# A nanobody against a PhzF family protein

The site on this target, a PhzF family phenazine biosynthesis protein from Betaproteobacteria, poses a problem of mixed chemistry. A loop rich in acidic residues lies beside strands where nonpolar and charged side chains sit together. A binder has to cover both without burying charges or backbone groups that then lack a partner.

Target sequence: MWIVAQLNDAASVLDLRPDFARLADLERRLGVTGLTVFGAREHGDDAAIEVRTFAPSCGVEEDPVCGSGNGSVAAFQWRRGLLPPGGTEYVAAQGRCVGRDGRVKISVDTNGTVSVGGSCVTSVEGSLTL

Starting nanobody (VHH): QVQLQESGGGLVQAGGSLTLSCAVSGLTFSNYNMGWFRQAPGKEREFVAAIAAFGGRPYYTDSVKGRFTISRDNAKNTVFLQMNSLKPEDTAVYYCAARNFTPSGKLSNPERYDYWGQGTQVTVSS

The predicted pose of the binder on its target:
């Protein structure tokens, strides 16, 4: 289970510097795996959103590429009406702040079923390392 | 062997329309961002339009916004450029190009495109 937060833009996502000790305490108190944040990238970029995933209580301060985190972002976007009503596919960028250049394929069908990296999130959940 | 083959170029009067097509083989088309670039005689090659591998989000250079529409048909491994309200300044050789979705960078950057077509001539007369 992920806390999902939308930030103003990709720059805000990339500038975020979490207090991992405090975040780990919050994760334990709430019984959640961690925090995934996202923000829109500029028009004409290769990826639609920037994503960062933090799970310090699980021993991972920042996950370079997190499939379940990206799946939770897509579910958040769907529930908040942030995606086209006919379903969509897009690319998320993740991992720049930890030295990776990750790209994750995300699909959301007309029923709101999320697939990450070509896998359906409702059937199989996994992380991608690129 | 990867091949990109443009078609649909020709001579057209100003204000007219053309549709360019680019048939792609030798790659998994659905994983590629597709771009159209053009080069007029004596000028640098310039970005025209791109369409994302996933979701089909288009991106256009300012001078063609509202006049050109890029689209793709993954079942036919084809990308299209519908050009309306053509002007003499649109005269150029038009190139189709492909780049995988995994490399980072702006879709307008020609250096990120690994595969290029041979080009098709578009000439817009006054």

All structures and binding outcomes here come from computation, with no experiment behind them. Numbering runs sequentially along each chain and follows no antibody scheme.

In the starting model, the binder's CDR2 reaches the target's strands around Val91 and its loop at His43 and Gly44. CDR3 meets the same loop, from Glu42 to Asp46, along with Val91, Asp101 and Arg103. Each step makes one mutation in the current lead, the best design so far, and is judged against it.

## The strand face and the acidic loop

Step 1 is F54V. The binder's Phe54, in CDR2, rests on the target's Glu89, Tyr90, Val91 and Lys105. Predicted binding after F54V is weaker, and the starting design remains the current lead. The variant has no reliably modelled placement. Valine is nonpolar too, but probably too short to cover the strand surface as a ring does.

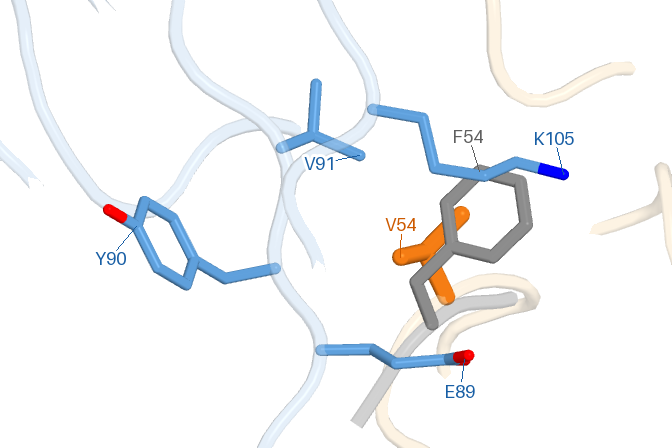
F54V beside the target's Glu89, Tyr90, Val91 and Lys105, with the old side chain gray, the new one orange and target residues blue. Each close-up shows one of several predicted models, with close polar atoms joined by dashes; the description keeps to bonds found in a majority of the models.

Step 2 is G105K, in CDR3, where the binder's Gly105 hydrogen bonds through its backbone to the target's Asp46. G105K weakens predicted binding and is dropped. The model cannot settle on a complex. A positive charge might seem suited to an acidic loop, but so close a backbone approach may leave no space for a side chain.

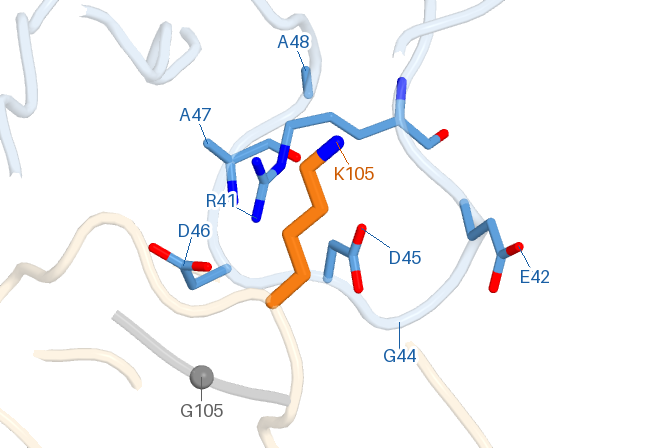
G105K laid onto the earlier design's pose, with target residues Arg41, Glu42 and Gly44 to Ala48.

Step 3 is K106R. The binder's Lys106 forms salt bridges with the target's Glu42 and Asp45 and lies against Asp45. If you make K106R, predicted binding goes up, and this variant becomes the current lead. Arg106 keeps the Asp45 bridge, though the Glu42 bridge is absent in this model. It also hydrogen bonds to the His43 backbone and rests on Gly44, as the binder's Leu107 now does. The flat guanidinium group, with its several donors, probably lets arginine engage the loop's charge and backbone together.

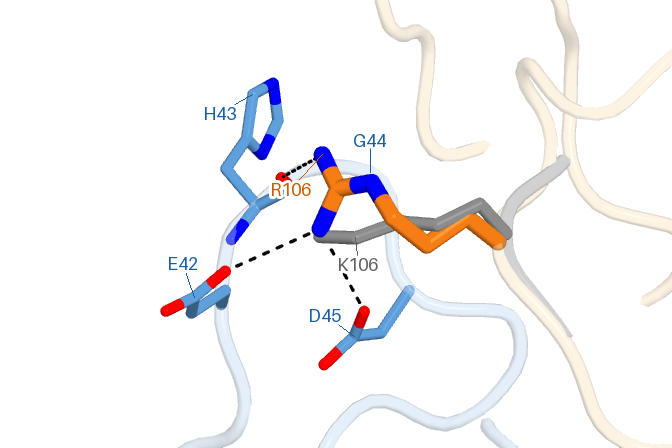
K106R with the target's Glu42, His43, Gly44 and Asp45.

Step 4 is G105P. In the current lead, the binder's Gly105 hydrogen bonds to the target's Asp46, including from backbone to backbone. In the G105P variant, modelled recognition of the target is far poorer than in the current lead, so glycine stays. No trustworthy arrangement emerges. Proline lacks an amide hydrogen and restricts the backbone, either of which could disrupt the pairing with Asp46.

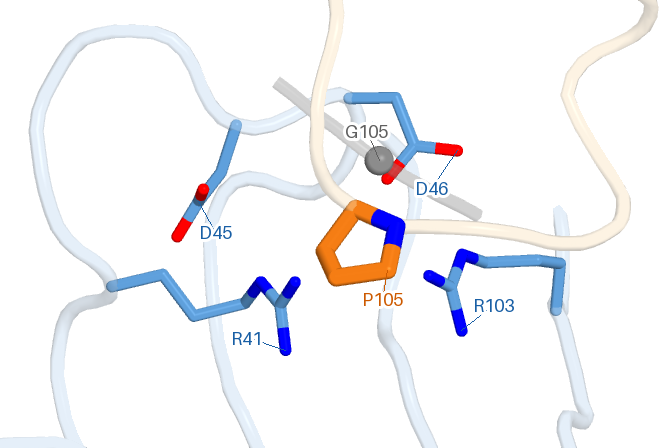
G105P with the target's Arg41, Asp45, Asp46 and Arg103.

## CDR3 near the target's Asp101 and Arg103

Step 5 is F101T. The binder's Phe101, which lay on the target's Val91 and Arg103 at the start, contacts Ser119 in the current lead's model. Compared with that lead, F101T produces much looser predicted binding and is set aside. Its position on the target is unresolved. A small, polar threonine probably cannot replace the ring's broad packing surface.

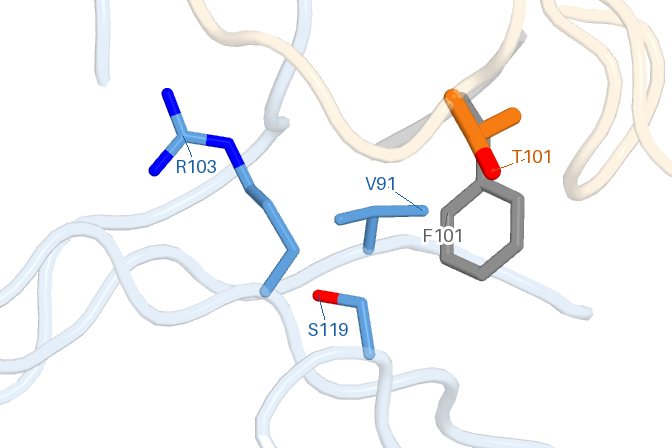
F101T laid onto the earlier design's pose, with the target's Val91, Arg103 and Ser119.

Step 6 is S104H, at a binder serine that hydrogen bonds to the target's Asp101. Computed binding after S104H is about the same, and the current lead keeps serine. His104 preserves the hydrogen bond and adds packing against Asp101 and Arg103. There seems to be room for a ring here, but filling it brings no clear benefit.

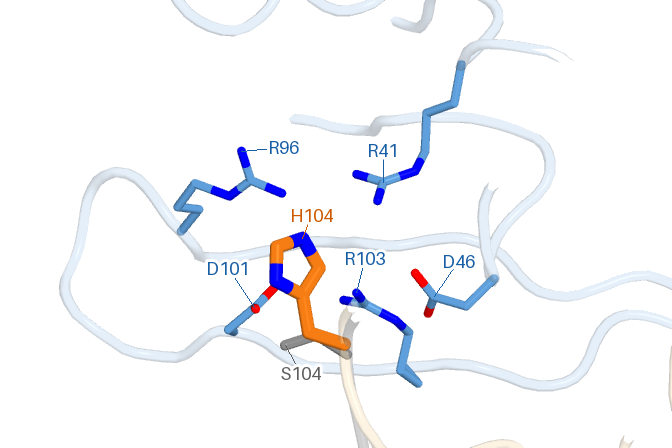
S104H with the target's Arg41, Asp46, Arg96, Asp101 and Arg103.

Step 7, F101S, again replaces the binder ring that contacts the target's Ser119. F101S greatly weakens predicted binding and is not kept. The model finds no dependable way to dock it. As with threonine, a hydroxyl group appears to be a poor exchange for a large nonpolar surface.

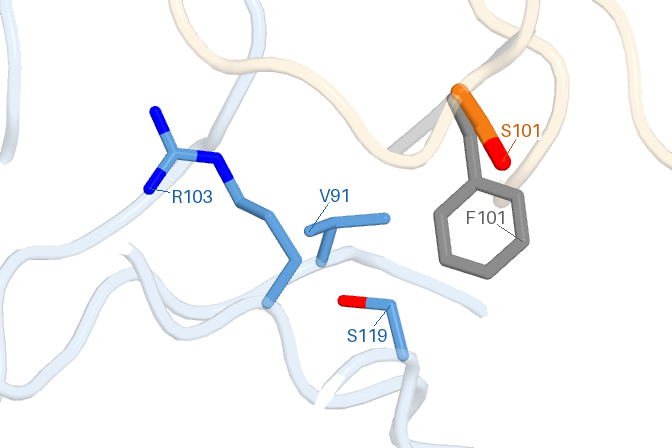
F101S laid onto the earlier design's pose, with the target's Val91, Arg103 and Ser119.

## CDR2 and the middle of CDR3

Step 8 is Y59R. The binder's Tyr59, in CDR2, lies against the target's His43 and Gly44. If you make Y59R, expected binding goes down sharply, so tyrosine stays. The variant's placement is uncertain. Although the loop is acidic overall, this stretch offers a histidine and exposed backbone, which may suit a rigid ring better than a flexible cation.

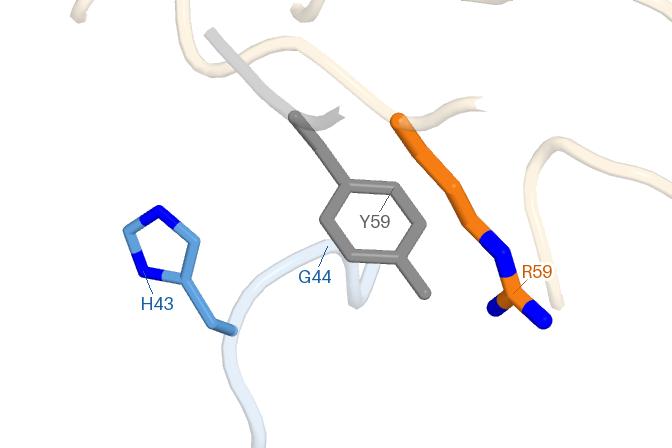
Y59R with the target's His43 and Gly44.

Step 9 is G105N, at the binder glycine paired with the target's Asp46. In the G105N variant, predicted recognition is far poorer than in the current lead, which stands. No convincing complex forms in the model. Asparagine can often adopt backbone shapes typical of glycine, so this result suggests that side-chain bulk is itself part of the difficulty.

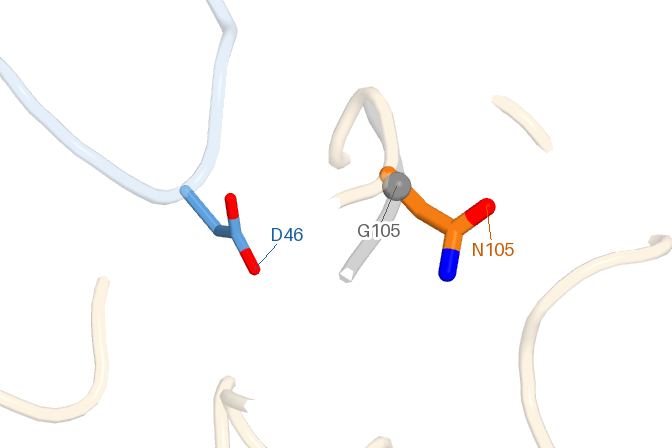
G105N with the target's Asp46.

Step 10 is F54Y, at the binder ring covering the target's Glu89, Tyr90, Val91 and Lys105. Compared with the current lead, F54Y produces roughly equivalent predicted binding and is not carried forward. Tyr54 covers the same residues. Taken with F54V, this suggests that the ring does the work and the hydroxyl is simply tolerated.

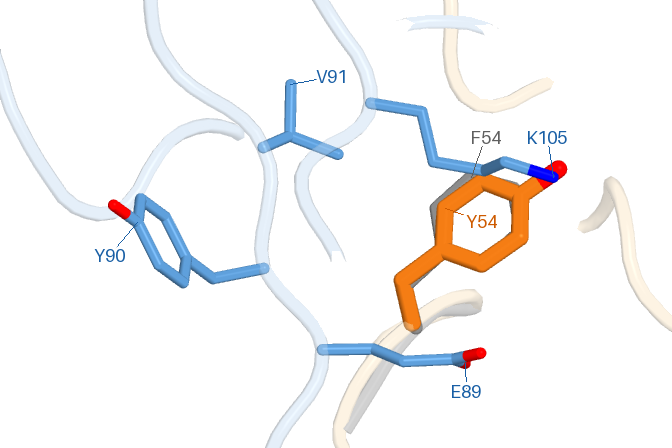
F54Y with the target's Glu89, Tyr90, Val91 and Lys105.

Step 11 is S104Y, replacing the binder serine bonded to the target's Asp101. Modelled binding after S104Y is essentially the same, and serine is retained. Tyr104 hydrogen bonds to Arg96 instead and leans on Arg96, Asp101 and Arg103. As with histidine, the added contact may only offset the cost of fitting a larger group among charged residues.

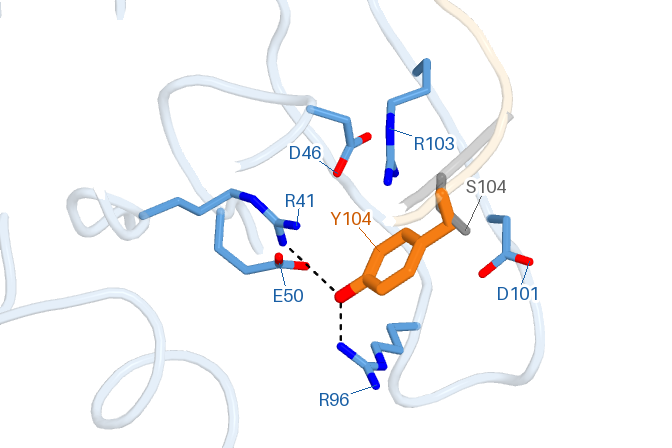
S104Y with the target's Arg41, Asp46, Glu50, Arg96, Asp101 and Arg103.

Step 12 is R57T. The binder's Arg57, in CDR2, hydrogen bonds to the backbone of the target's Asp45 and rests on Ala48. R57T strengthens predicted binding and joins K106R in the current lead. Thr57 only grazes His43, so its contacts do not explain the gain. Removing a long side chain may let neighboring residues settle more easily against the loop.

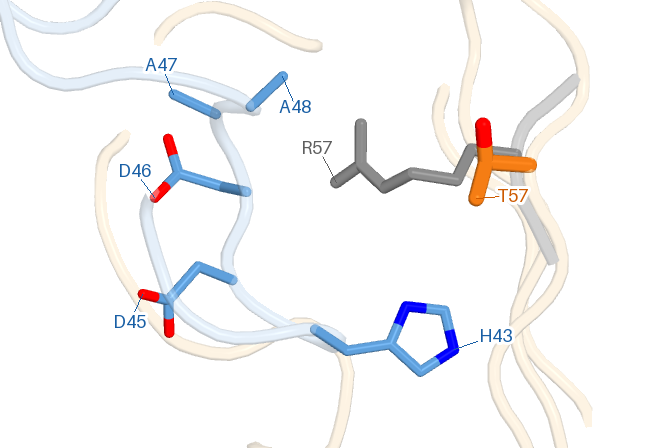
R57T with the target's His43 and Asp45 to Ala48.

## Along CDR3

Step 13 is T102K, at a binder threonine that just brushes the target's Arg103. If you make T102K, computed binding more or less stays put, and the current lead is unchanged. Lys102 makes the same faint contact. It probably points mostly into solvent, where the nearby positive charge matters little.

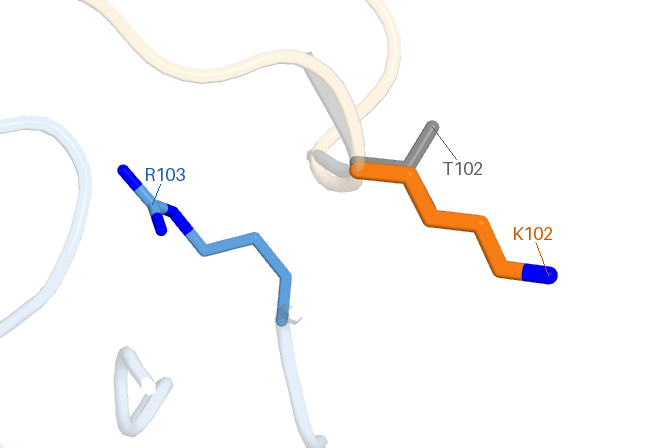
T102K with the target's Arg103.

Step 14 is G105Y, where the binder's backbone still hydrogen bonds to the target's Asp46. In the G105Y variant, predicted recognition is much poorer than in the current lead, and the mutation is discarded. The model gives no reliable placement. Charged, cyclic, polar and aromatic replacements have all fared worse, consistent with a spot too tight for them.

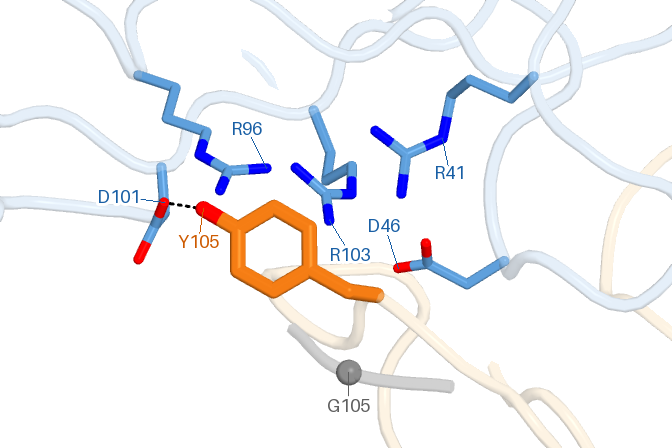
G105Y with the target's Arg41, Asp46, Arg96, Asp101 and Arg103.

Step 15 is F101D. In the current lead, the binder's Phe101 sits on the target's Val91 and Arg103. Compared with that lead, F101D produces far looser predicted binding, so phenylalanine stays. No well-defined complex results. Aspartate could in principle pair with Arg103, but like threonine and serine it gives up the ring, and that loss probably dominates.

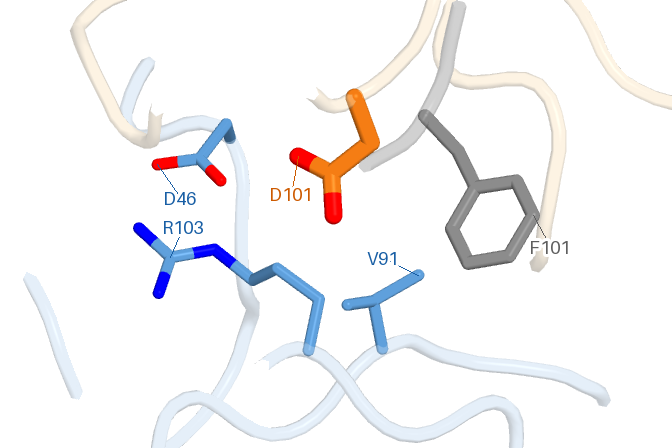
F101D laid onto the earlier design's pose, with the target's Asp46, Val91 and Arg103.

Step 16 is R99K, at a binder arginine that makes only marginal contact with the target's Asp46. Predicted binding after R99K is much weaker, and arginine is kept. The variant cannot be placed with confidence. So slight a contact does not account for the drop, particularly with the charge conserved. Arg99 may instead help hold CDR3 in shape.

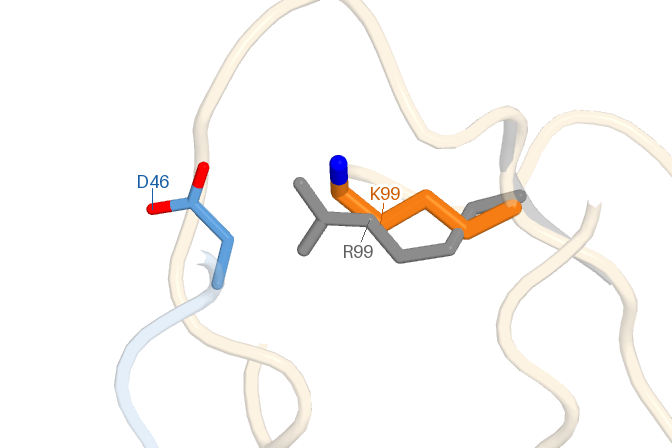
R99K laid onto the earlier design's pose, with the target's Asp46.

Step 17 is R106K. The binder's Arg106 now forms salt bridges with the target's Glu42 and Asp45, hydrogen bonds to the His43 backbone and lies on Gly44. R106K greatly weakens predicted binding, and Arg106 remains. The modelled complex becomes unreliable, although lysine was accommodated in the starting design. The result agrees with step 3 and suggests that the guanidinium matters even more once the binder's Arg57 is gone.

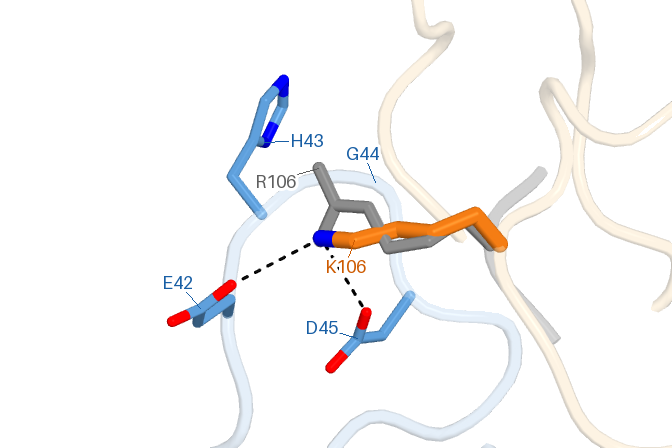
R106K with the target's Glu42, His43, Gly44 and Asp45.

Step 18 is P103T, at a binder proline that scarcely reaches the target's Asp46. If you make P103T, predicted binding goes up by a large margin, and the variant becomes the current lead. Thr103 is just as peripheral, and the binder's Phe54 loses its contact with the target's Tyr90, so the contacts leave the improvement unexplained. Releasing proline's backbone constraint may help CDR3 fit the site.

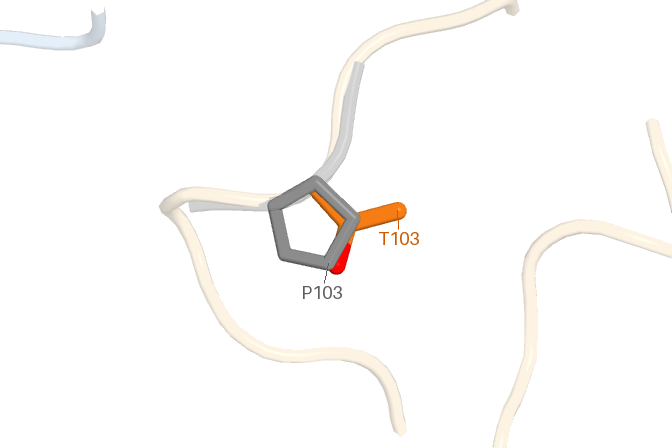
P103T, with no target residue close enough to be drawn.

## The whole interface

The best design overall is R57T+P103T+K106R. It is predicted to bind far better than the starting nanobody, and its interface is modelled with confidence.

Final sequence: QVQLQESGGGLVQAGGSLTLSCAVSGLTFSNYNMGWFRQAPGKEREFVAAIAAFGGTPYYTDSVKGRFTISRDNAKNTVFLQMNSLKPEDTAVYYCAARNFTTSGRLSNPERYDYWGQGTQVTVSS

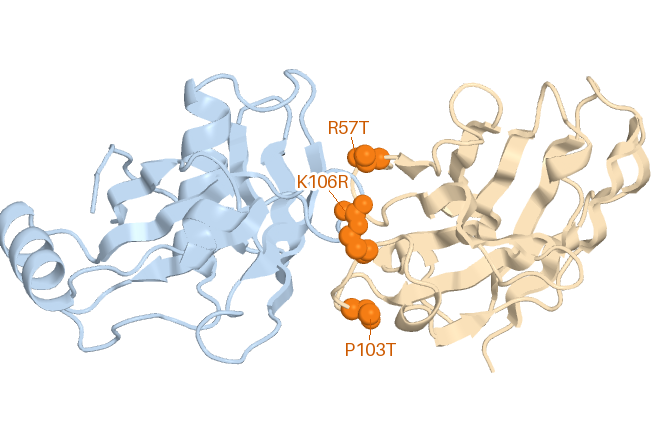
The whole final complex, with the target pale blue, the binder pale orange and the side chains that differ from the start as orange spheres.

On the target's strands, the predictions favor aromatic cover. Binder position 54 takes phenylalanine or tyrosine over Glu89, Val91 and Lys105, while the binder's Phe101 covers Val91 and Arg103. The smaller replacements tried at both positions fare worse.

At the acidic loop, they favor a close backbone fit with one well-placed arginine. The binder's Gly105 bonds to Asp46, and its Arg106 pairs with Asp45 and the His43 backbone. Binder residues Pro58 and Leu107, neither mutated here, add backbone hydrogen bonds to His43 and Gly44 respectively, and Tyr59 lies over those same target residues.

At the binder's margins, the predictions favor threonine over arginine at 57 and over proline at 103, while 102 and 104 tolerate the changes tried. They argue against adding a side chain at 105, swapping arginine for lysine at 99 or 106, and adding positive charge merely because the loop is acidic, as at 59 and 105.